The target is a phosphotyrosine protein phosphatase I domain-containing protein from Corynebacterium.

Target sequence: MSEVLFVSSSNMGLSRVLEGLLRQAAPGLTVLSAGISIDDDDRGLDEDARRALCEVGARCDGDPHQLTPSLADSADVVIVVGKIDVSDYIAPDVETERWEYDDPADRGIYGYSRYAELRDFFTLRVNTLAERFAA

Starting minibinder: SAVAIATVNQLAGFSDEQLSRVMKGVEDLDEVRVQFVGPKPEELTKEELEAFINLLSRMVKLPGLKEGIRKILEKRLAEVQSELARKEAQ

Computed backbone of the complex, before any changes:
Amino acid sequence: MSEVLFVSSSNMGLSRVLEGLLRQAAPGLTVLSAGISIDDDDRGLDEDARRALCEVGARCDGDPHQLTPSLADSADVVIVVGKIDVSDYIAPDVETERWEYDDPADRGIYGYSRYAELRDFFTLRVNTLAERFAA
Amino acid sequence: SAVAIATVNQLAGFSDEQLSRVMKGVEDLDEVRVQFVGPKPEELTKEELEAFINLLSRMVKLPGLKEGIRKILEKRLAEVQSELARKEAQ
Repeated sequence: MSEVLFVSSSNMGLSRVLEGLLRQAAPGLTVLSAGISIDDDDRGLDEDARRALCEVGARCDGDPHQLTPSLADSADVVIVVGKIDVSDYIAPDVETERWEYDDPADRGIYGYSRYAELRDFFTLRVNTLAERFAA
Repeated sequence: SAVAIATVNQLAGFSDEQLSRVMKGVEDLDEVRVQFVGPKPEELTKEELEAFINLLSRMVKLPGLKEGIRKILEKRLAEVQSELARKEAQ
């Protein structure tokens, strides 16, 4: 069983959106996500991210998780979203990809609209990743 | 493949603005080939061919579409249009 790990900063938003999308596209794949700077008080999922997922029939249950070397080592591929520094958590021999993007926030677009743009922006990348692990 | 049909059905519900965002996210032309140049047209049902035609016709008209992407989609559109015409002639 192949495993994909998405990594972001807080694990309350974009990595959760991508986790939900990939799980929907590849139900037989183990899909997880984690953050490098989670807040111990954070629970669930950013409501705007949840709305963006719900709109396309996807979901991402559960709470944010802290990235650890053990979690990264267990993944077949780690997808680092954005320009965050993960070098303290991911060994050099771990298969890693970086998915960069132009952040809608730089154009003054926040909240649900930001997540909806990013969801759409990454749709083909997610579907192509799903195809790579299809049996 | 089943994934290519699933992607076509997924995107059929997207607005043209959403489709523009999807296409802006394409990093590699192979992503387009995997997702849209999947099953041979002869393997598709009439309903599946119609779904491809409806989506691809919208996508080739998107403003700002990269020329490499447009060429791939136009070729695929011609292929599925030709196969639908063949099936309707039977």

Structures and binding changes here are computed, not measured, and reflect how a prediction model rates each variant's interface.

## Q10H+R21H

The binder's Gln10 hydrogen-bonds to target Asn127, and its Arg21 forms a salt bridge with target Asp120. Changing both to histidine ranks far worse than the starting design, our first reference. No reliable pose emerges. Histidine, shorter than arginine and mostly uncharged, probably cannot sustain the bridge, though either mutation could be responsible.

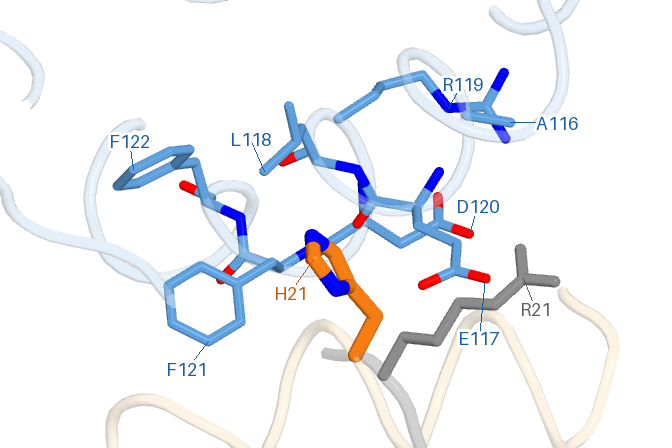
R21H on the earlier pose near target Glu117 and Asp120, with the old side chain gray, the new orange and target residues blue. Each close-up shows one of several predicted models, with close polar atoms joined by dashes; the text counts only contacts that most of the models share.

## Q18L+R21S+V22L+E27P

Binder residues Gln18, Arg21 and Val22 all meet target Asp120, while Glu27 pairs with target Arg125. This mutant ranks far worse, with no dependable placement. Losing both salt bridges while reshaping helix 2 may be too much.

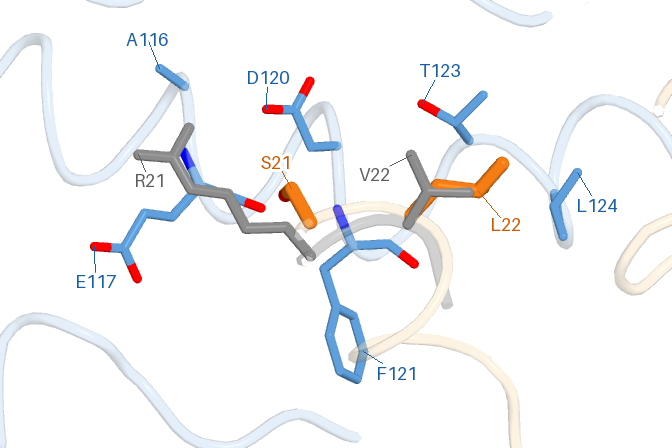
R21S+V22L on the earlier pose, near target Asp120 and Leu124.

## K24F+E27Y+E31A+V34I

The binder's Glu27 and Glu31 both bridge to target Arg125, Lys24 grazes target Phe121, and Val34 rests on target Glu131. The result ranks worse. Phe24 and Tyr27 lie against the target's Phe121 and Arg125, but Ala31 and Ile34 make only faint contact. The new rings apparently cannot replace the lost charge pairing.

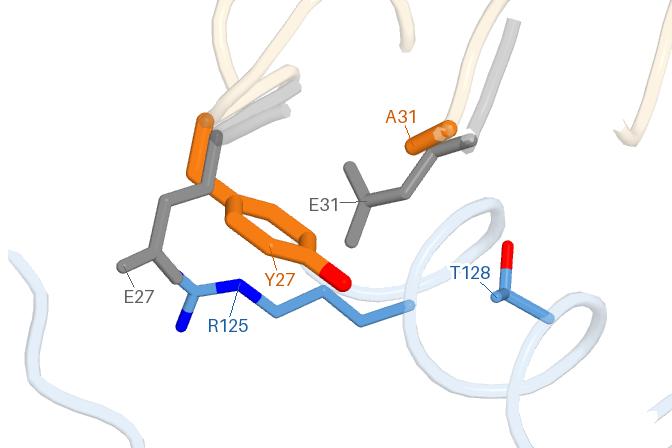
E31A+E27Y beside target Arg125 and Thr128.

## F14P+Q18A+V22L+M23K

Binder Phe14 touches target Val56, Gln18 touches target Asp120, and Val22 and Met23 cover target Leu124. The combination ranks far worse and leaves the pose uncertain. Removing an aromatic ring and putting a charge beside a leucine plausibly spoils the hydrophobic contact.

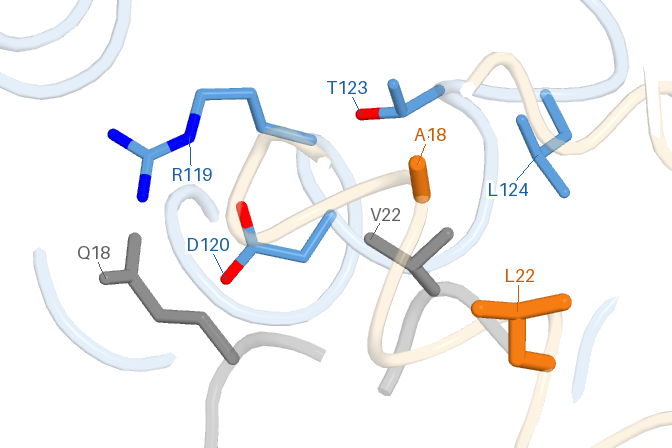
V22L+Q18A on the earlier pose, near target Asp120 and Leu124.

## E43D+G64S

Glu43 and Gly64 sit in binder loops, without lasting target contact. The pair ranks better and becomes the reference. Neither replacement engages the target, so contacts do not explain the gain.

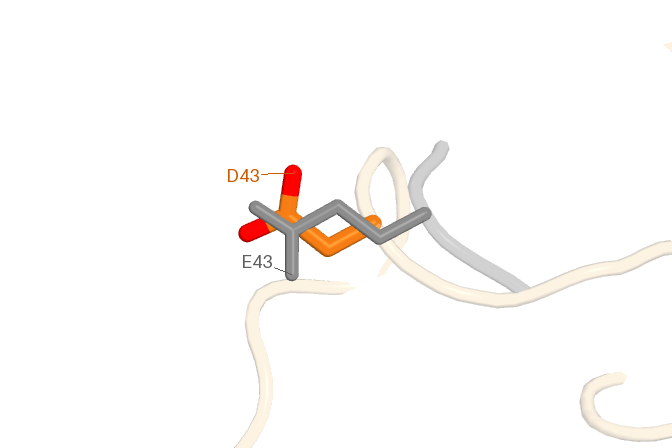
E43D, with no target residue close enough to draw.

## Q10H+F14Y+E31M+F36L

Here binder Gln10 bonds to target Asn127, Phe14 brushes target Asp120 and Thr123, Glu31 pairs with target Arg125, and Phe36 leans on target Leu124. The mutant ranks far worse. His10 disengages, Tyr14 touches only lightly, Met31 offers packing without charge, and Leu36 hardly reaches the leucine. Binder Gln18 also leaves target Asp120, so the losses probably add up.

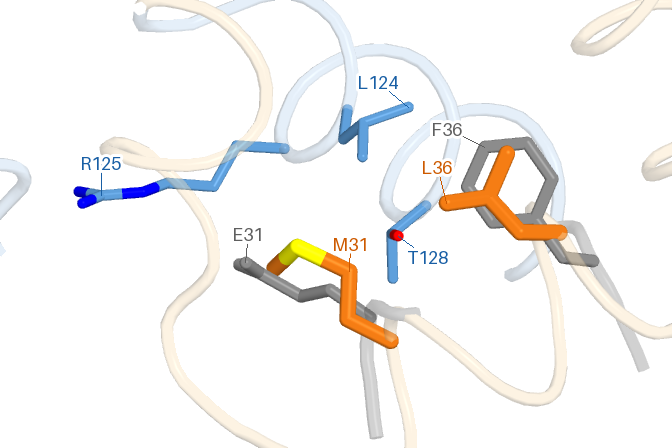
E31M+F36L near target Leu124, Arg125 and Thr128.

## N9K+Q10L+G13K+D43E

Of these binder positions, only Gln10 holds the target, at Asn127. The ranking is essentially unchanged, and the reference stays. Leu10 settles against target Val56, and binder Val3 picks up target Ala130. Hydrophobic contact seems a fair trade for the hydrogen bond.

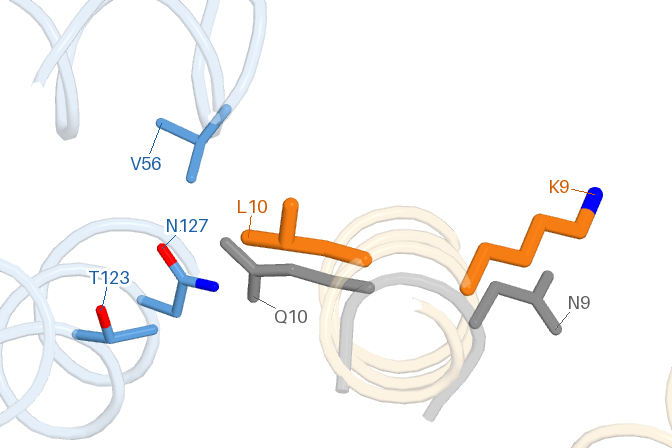
Q10L+N9K near target Val56, Thr123 and Asn127.

## G38N+M59F+G68D+A78K

None of these binder residues, in a loop and helices 4 and 5, steadily touches the target. Together the mutations rank better and are carried forward. The new side chains stay off the interface too. They might steady the fold, but contacts offer no explanation.

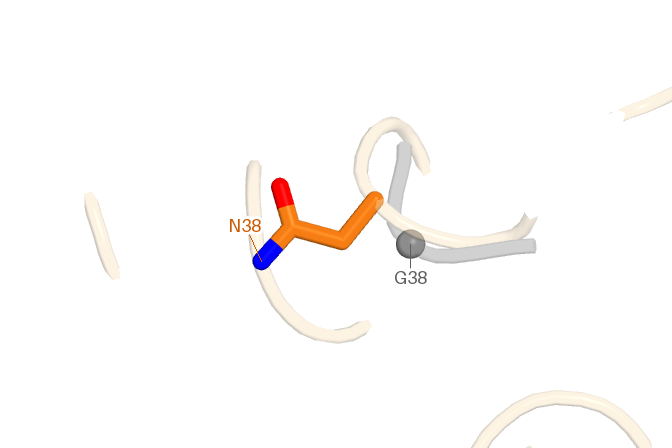
G38N, with no target residue in drawing range.

## A4L+V22T+E31Q+V34D

Binder Ala4 skims target Glu131, Val22 meets target Asp120, Glu31 bridges to target Arg125, and Val34 lies against target Thr128 and Glu131. This set ranks worse. Leu4 and Thr22 make contact, but neutral Gln31 loses the bridge and Asp34 disengages, perhaps repelled by the target's Glu131.

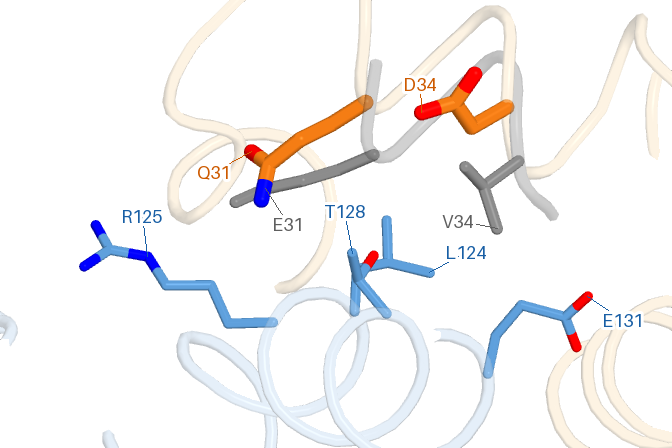
E31Q+V34D near target Arg125, Thr128 and Glu131.

## Q10L+D30E+Q35A+L44F

The binder's Gln10 and Gln35 both hydrogen-bond to target Asn127, the latter through the target's backbone, while Asp30 and Leu44 make no steady contact. The mutant ranks better, giving a new reference.

Leu10 again finds target Val56, and Ala35 keeps only a light touch. Binder Ala4 gains a backbone hydrogen bond to target Glu131, and Thr7 nestles against target Asn127. Binder Glu31 packs less but keeps its bridge. A smaller residue 35 may let helix 1 sit closer, though no mutation is isolated.

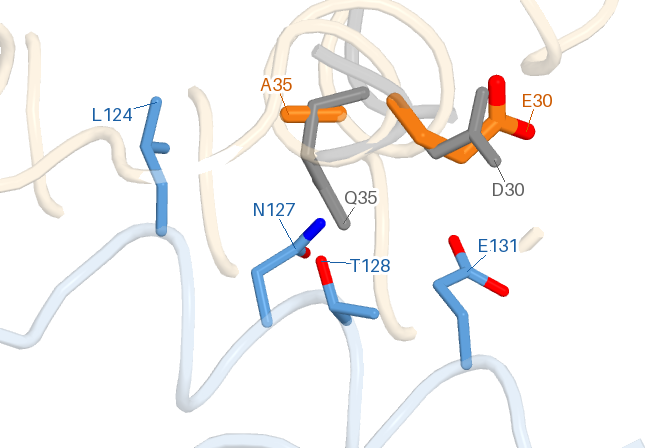
Q35A+D30E near target Leu124, Asn127 and Thr128.

## V22F+E27P+V34L+F36M

Binder Val22 and Phe36 flank target Leu124, Glu27 pairs with target Arg125, and Val34 contacts target Thr128 and Glu131. These changes rank far worse, and the model cannot place the binder confidently. Phenylalanine may crowd position 22, and proline may distort the loop.

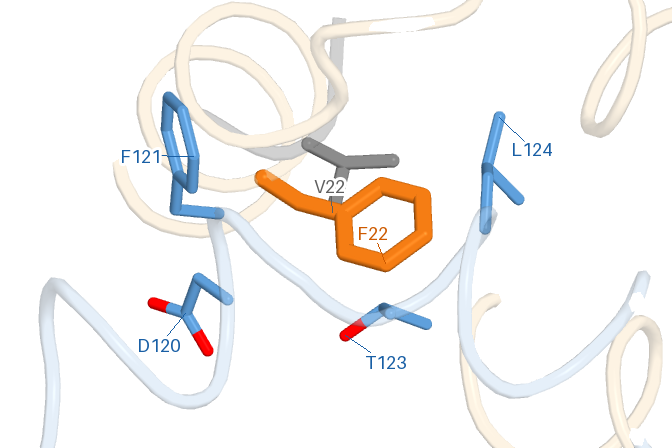
V22F on the earlier pose, near target Asp120, Phe121 and Leu124.

## F14A+V22A+K24R+E31K

Binder Phe14 spans target Val56 and Asp120, Val22 spans target Asp120 and Leu124, Lys24 skims target Phe121, and Glu31 pairs with target Arg125. The outcome is a far worse ranking. Arg24 gains contact, but Ala14 loses touch and Ala22 keeps only the leucine. Lys31 puts positive charge beside the target's arginine, likely turning attraction into repulsion.

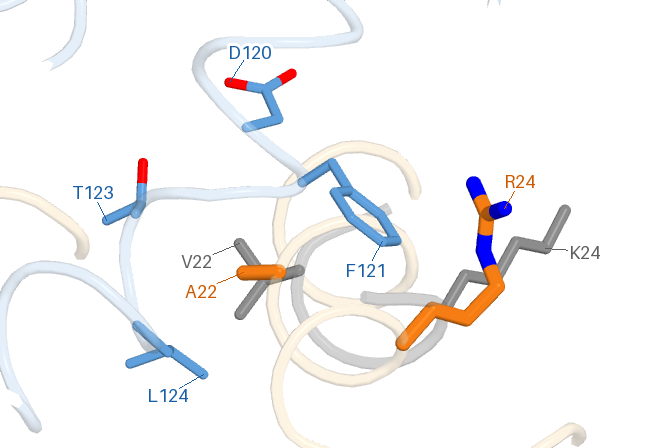
V22A+K24R near target Asp120, Phe121 and Leu124.

## L11M+F14L+Q18R+F36Q

Binder Leu11 grazes target Leu124, which Phe36 also covers, while Phe14 and Gln18 meet target Asp120. The mutant ranks far worse. Met11 reaches the leucine, and Arg18 bridges to the aspartate, although close to target Arg119. Meanwhile Leu14 and Gln36 disengage, the pose shifts, and binder Glu27 loses its bridge. A new ion pair seemingly cannot make up for two phenylalanines.

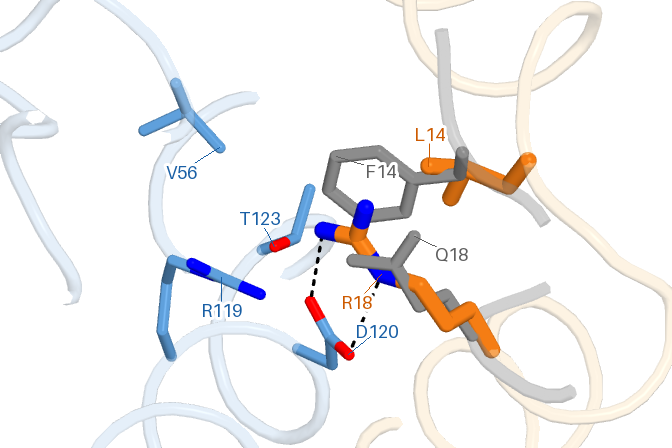
Q18R+F14L near target Val56, Arg119 and Asp120.

## E27A+K75G

Binder Glu27 forms a salt bridge with target Arg125, and Lys75 has no steady partner. The mutant ranks about level with the reference and is not kept. Ala27 only brushes the arginine, but binder Glu31 now lies against it, suggesting that this one glutamate can suffice.

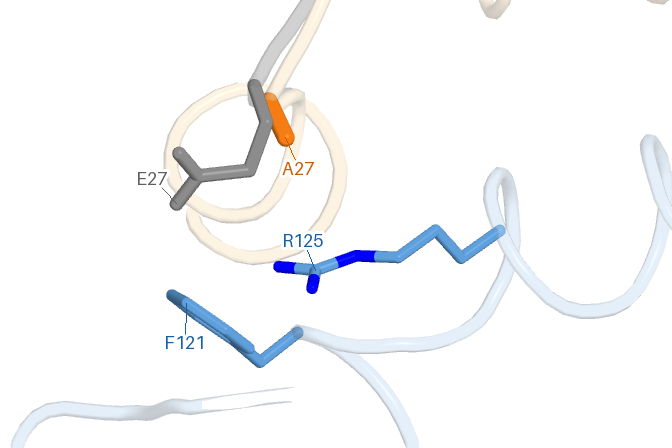
E27A beside target Phe121 and Arg125.

## L10K+Q18I

Binder Leu10 rests on target Val56, and Gln18 on target Asp120. The double mutant ranks far worse. Lys10 moves to target Thr123, Ile18 scarcely meets the aspartate, and binder Phe14 also leaves target Val56. Binder Ala4 loses its backbone bond as well. Lysine probably suits the valine patch poorly, and branched isoleucine may fit badly beside the aspartate.

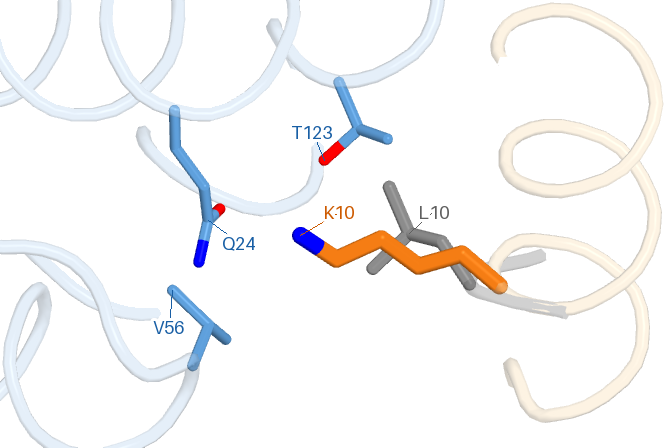
L10K near target Gln24, Val56 and Thr123, with the old binder laid onto the new pose.

## F14Q+Q18E+G25A+A35V

Binder Phe14 and Gln18 share target Asp120, Gly25 makes a backbone hydrogen bond to target Arg125, and Ala35 lightly touches target Leu124 and Asn127. This mutant ranks far worse, without a trustworthy pose. Glu18 would face a like charge, and the lost ring or added bulk could compound that.

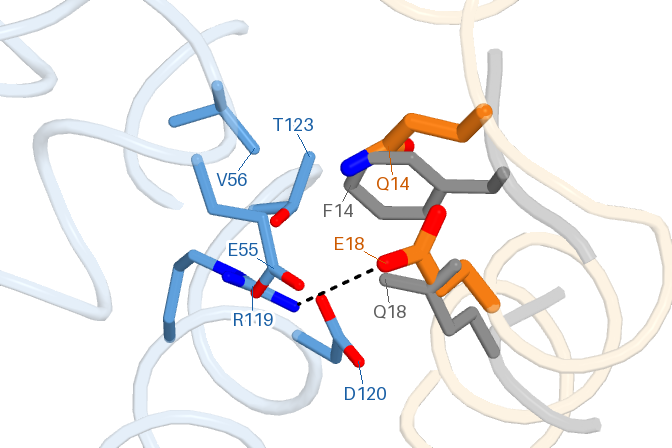
Q18E+F14Q near target Val56, Arg119 and Asp120.

## S1V+L11K+G25V+E27M

Binder Ser1 hydrogen-bonds to target Glu131, Leu11 skims target Thr123 and Leu124, and Gly25 and Glu27 hold target Arg125. The changes rank far worse, and no convincing pose results. Lys11 may bury a charge, while valine may disturb the backbone that glycine allows.

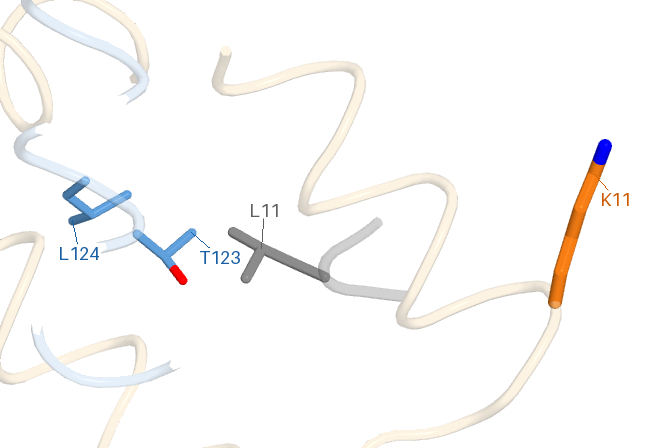
L11K on the earlier pose, near target Thr123 and Leu124.

## What the target wants

The best design combines E43D+G64S, G38N+M59F+G68D+A78K and Q10L+D30E+Q35A+L44F. It ranks far better than the start, with a confidently predicted interface.

Final sequence: SAVAIATVNLLAGFSDEQLSRVMKGVEDLEEVRVAFVNPKPEDFTKEELEAFINLLSRFVKLPSLKEDIRKILEKRLKEVQSELARKEAQ

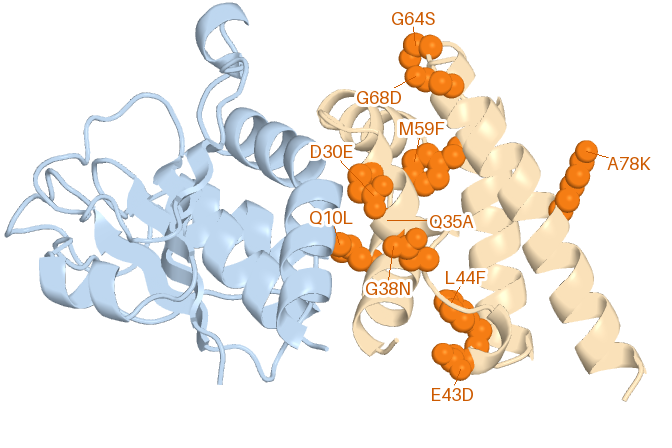
The final complex, with the target pale blue, the binder pale orange and changed side chains as orange spheres.

Mutations always came in groups, so preferences at single positions are inferences. The predictions favor hydrophobic cover for two target residues: the binder's Leu10 and Phe14 over Val56, and its Val22, Met23 and Phe36 over Leu124. Every mutant replacing either phenylalanine ranks far worse, and no substitute for Val22 appears in an improved design.

Around that core, the predictions favor complementary charges. Binder Arg21 pairs with target Asp120, with neutral Gln18 alongside. Binder Glu31 and the backbone of Gly25 hold target Arg125, while Glu27 appears more dispensable. Further along the target, binder Thr7 bonds to Asn127, and Ser1, Val3, Ala4 and Val34 gather around Glu131. Alanine is enough at binder position 35.

The predictions disfavor putting like charges opposite the target's Asp120, Arg125 or Glu131, placing lysine on the hydrophobic patches, and adding bulk at binder positions 22 and 25.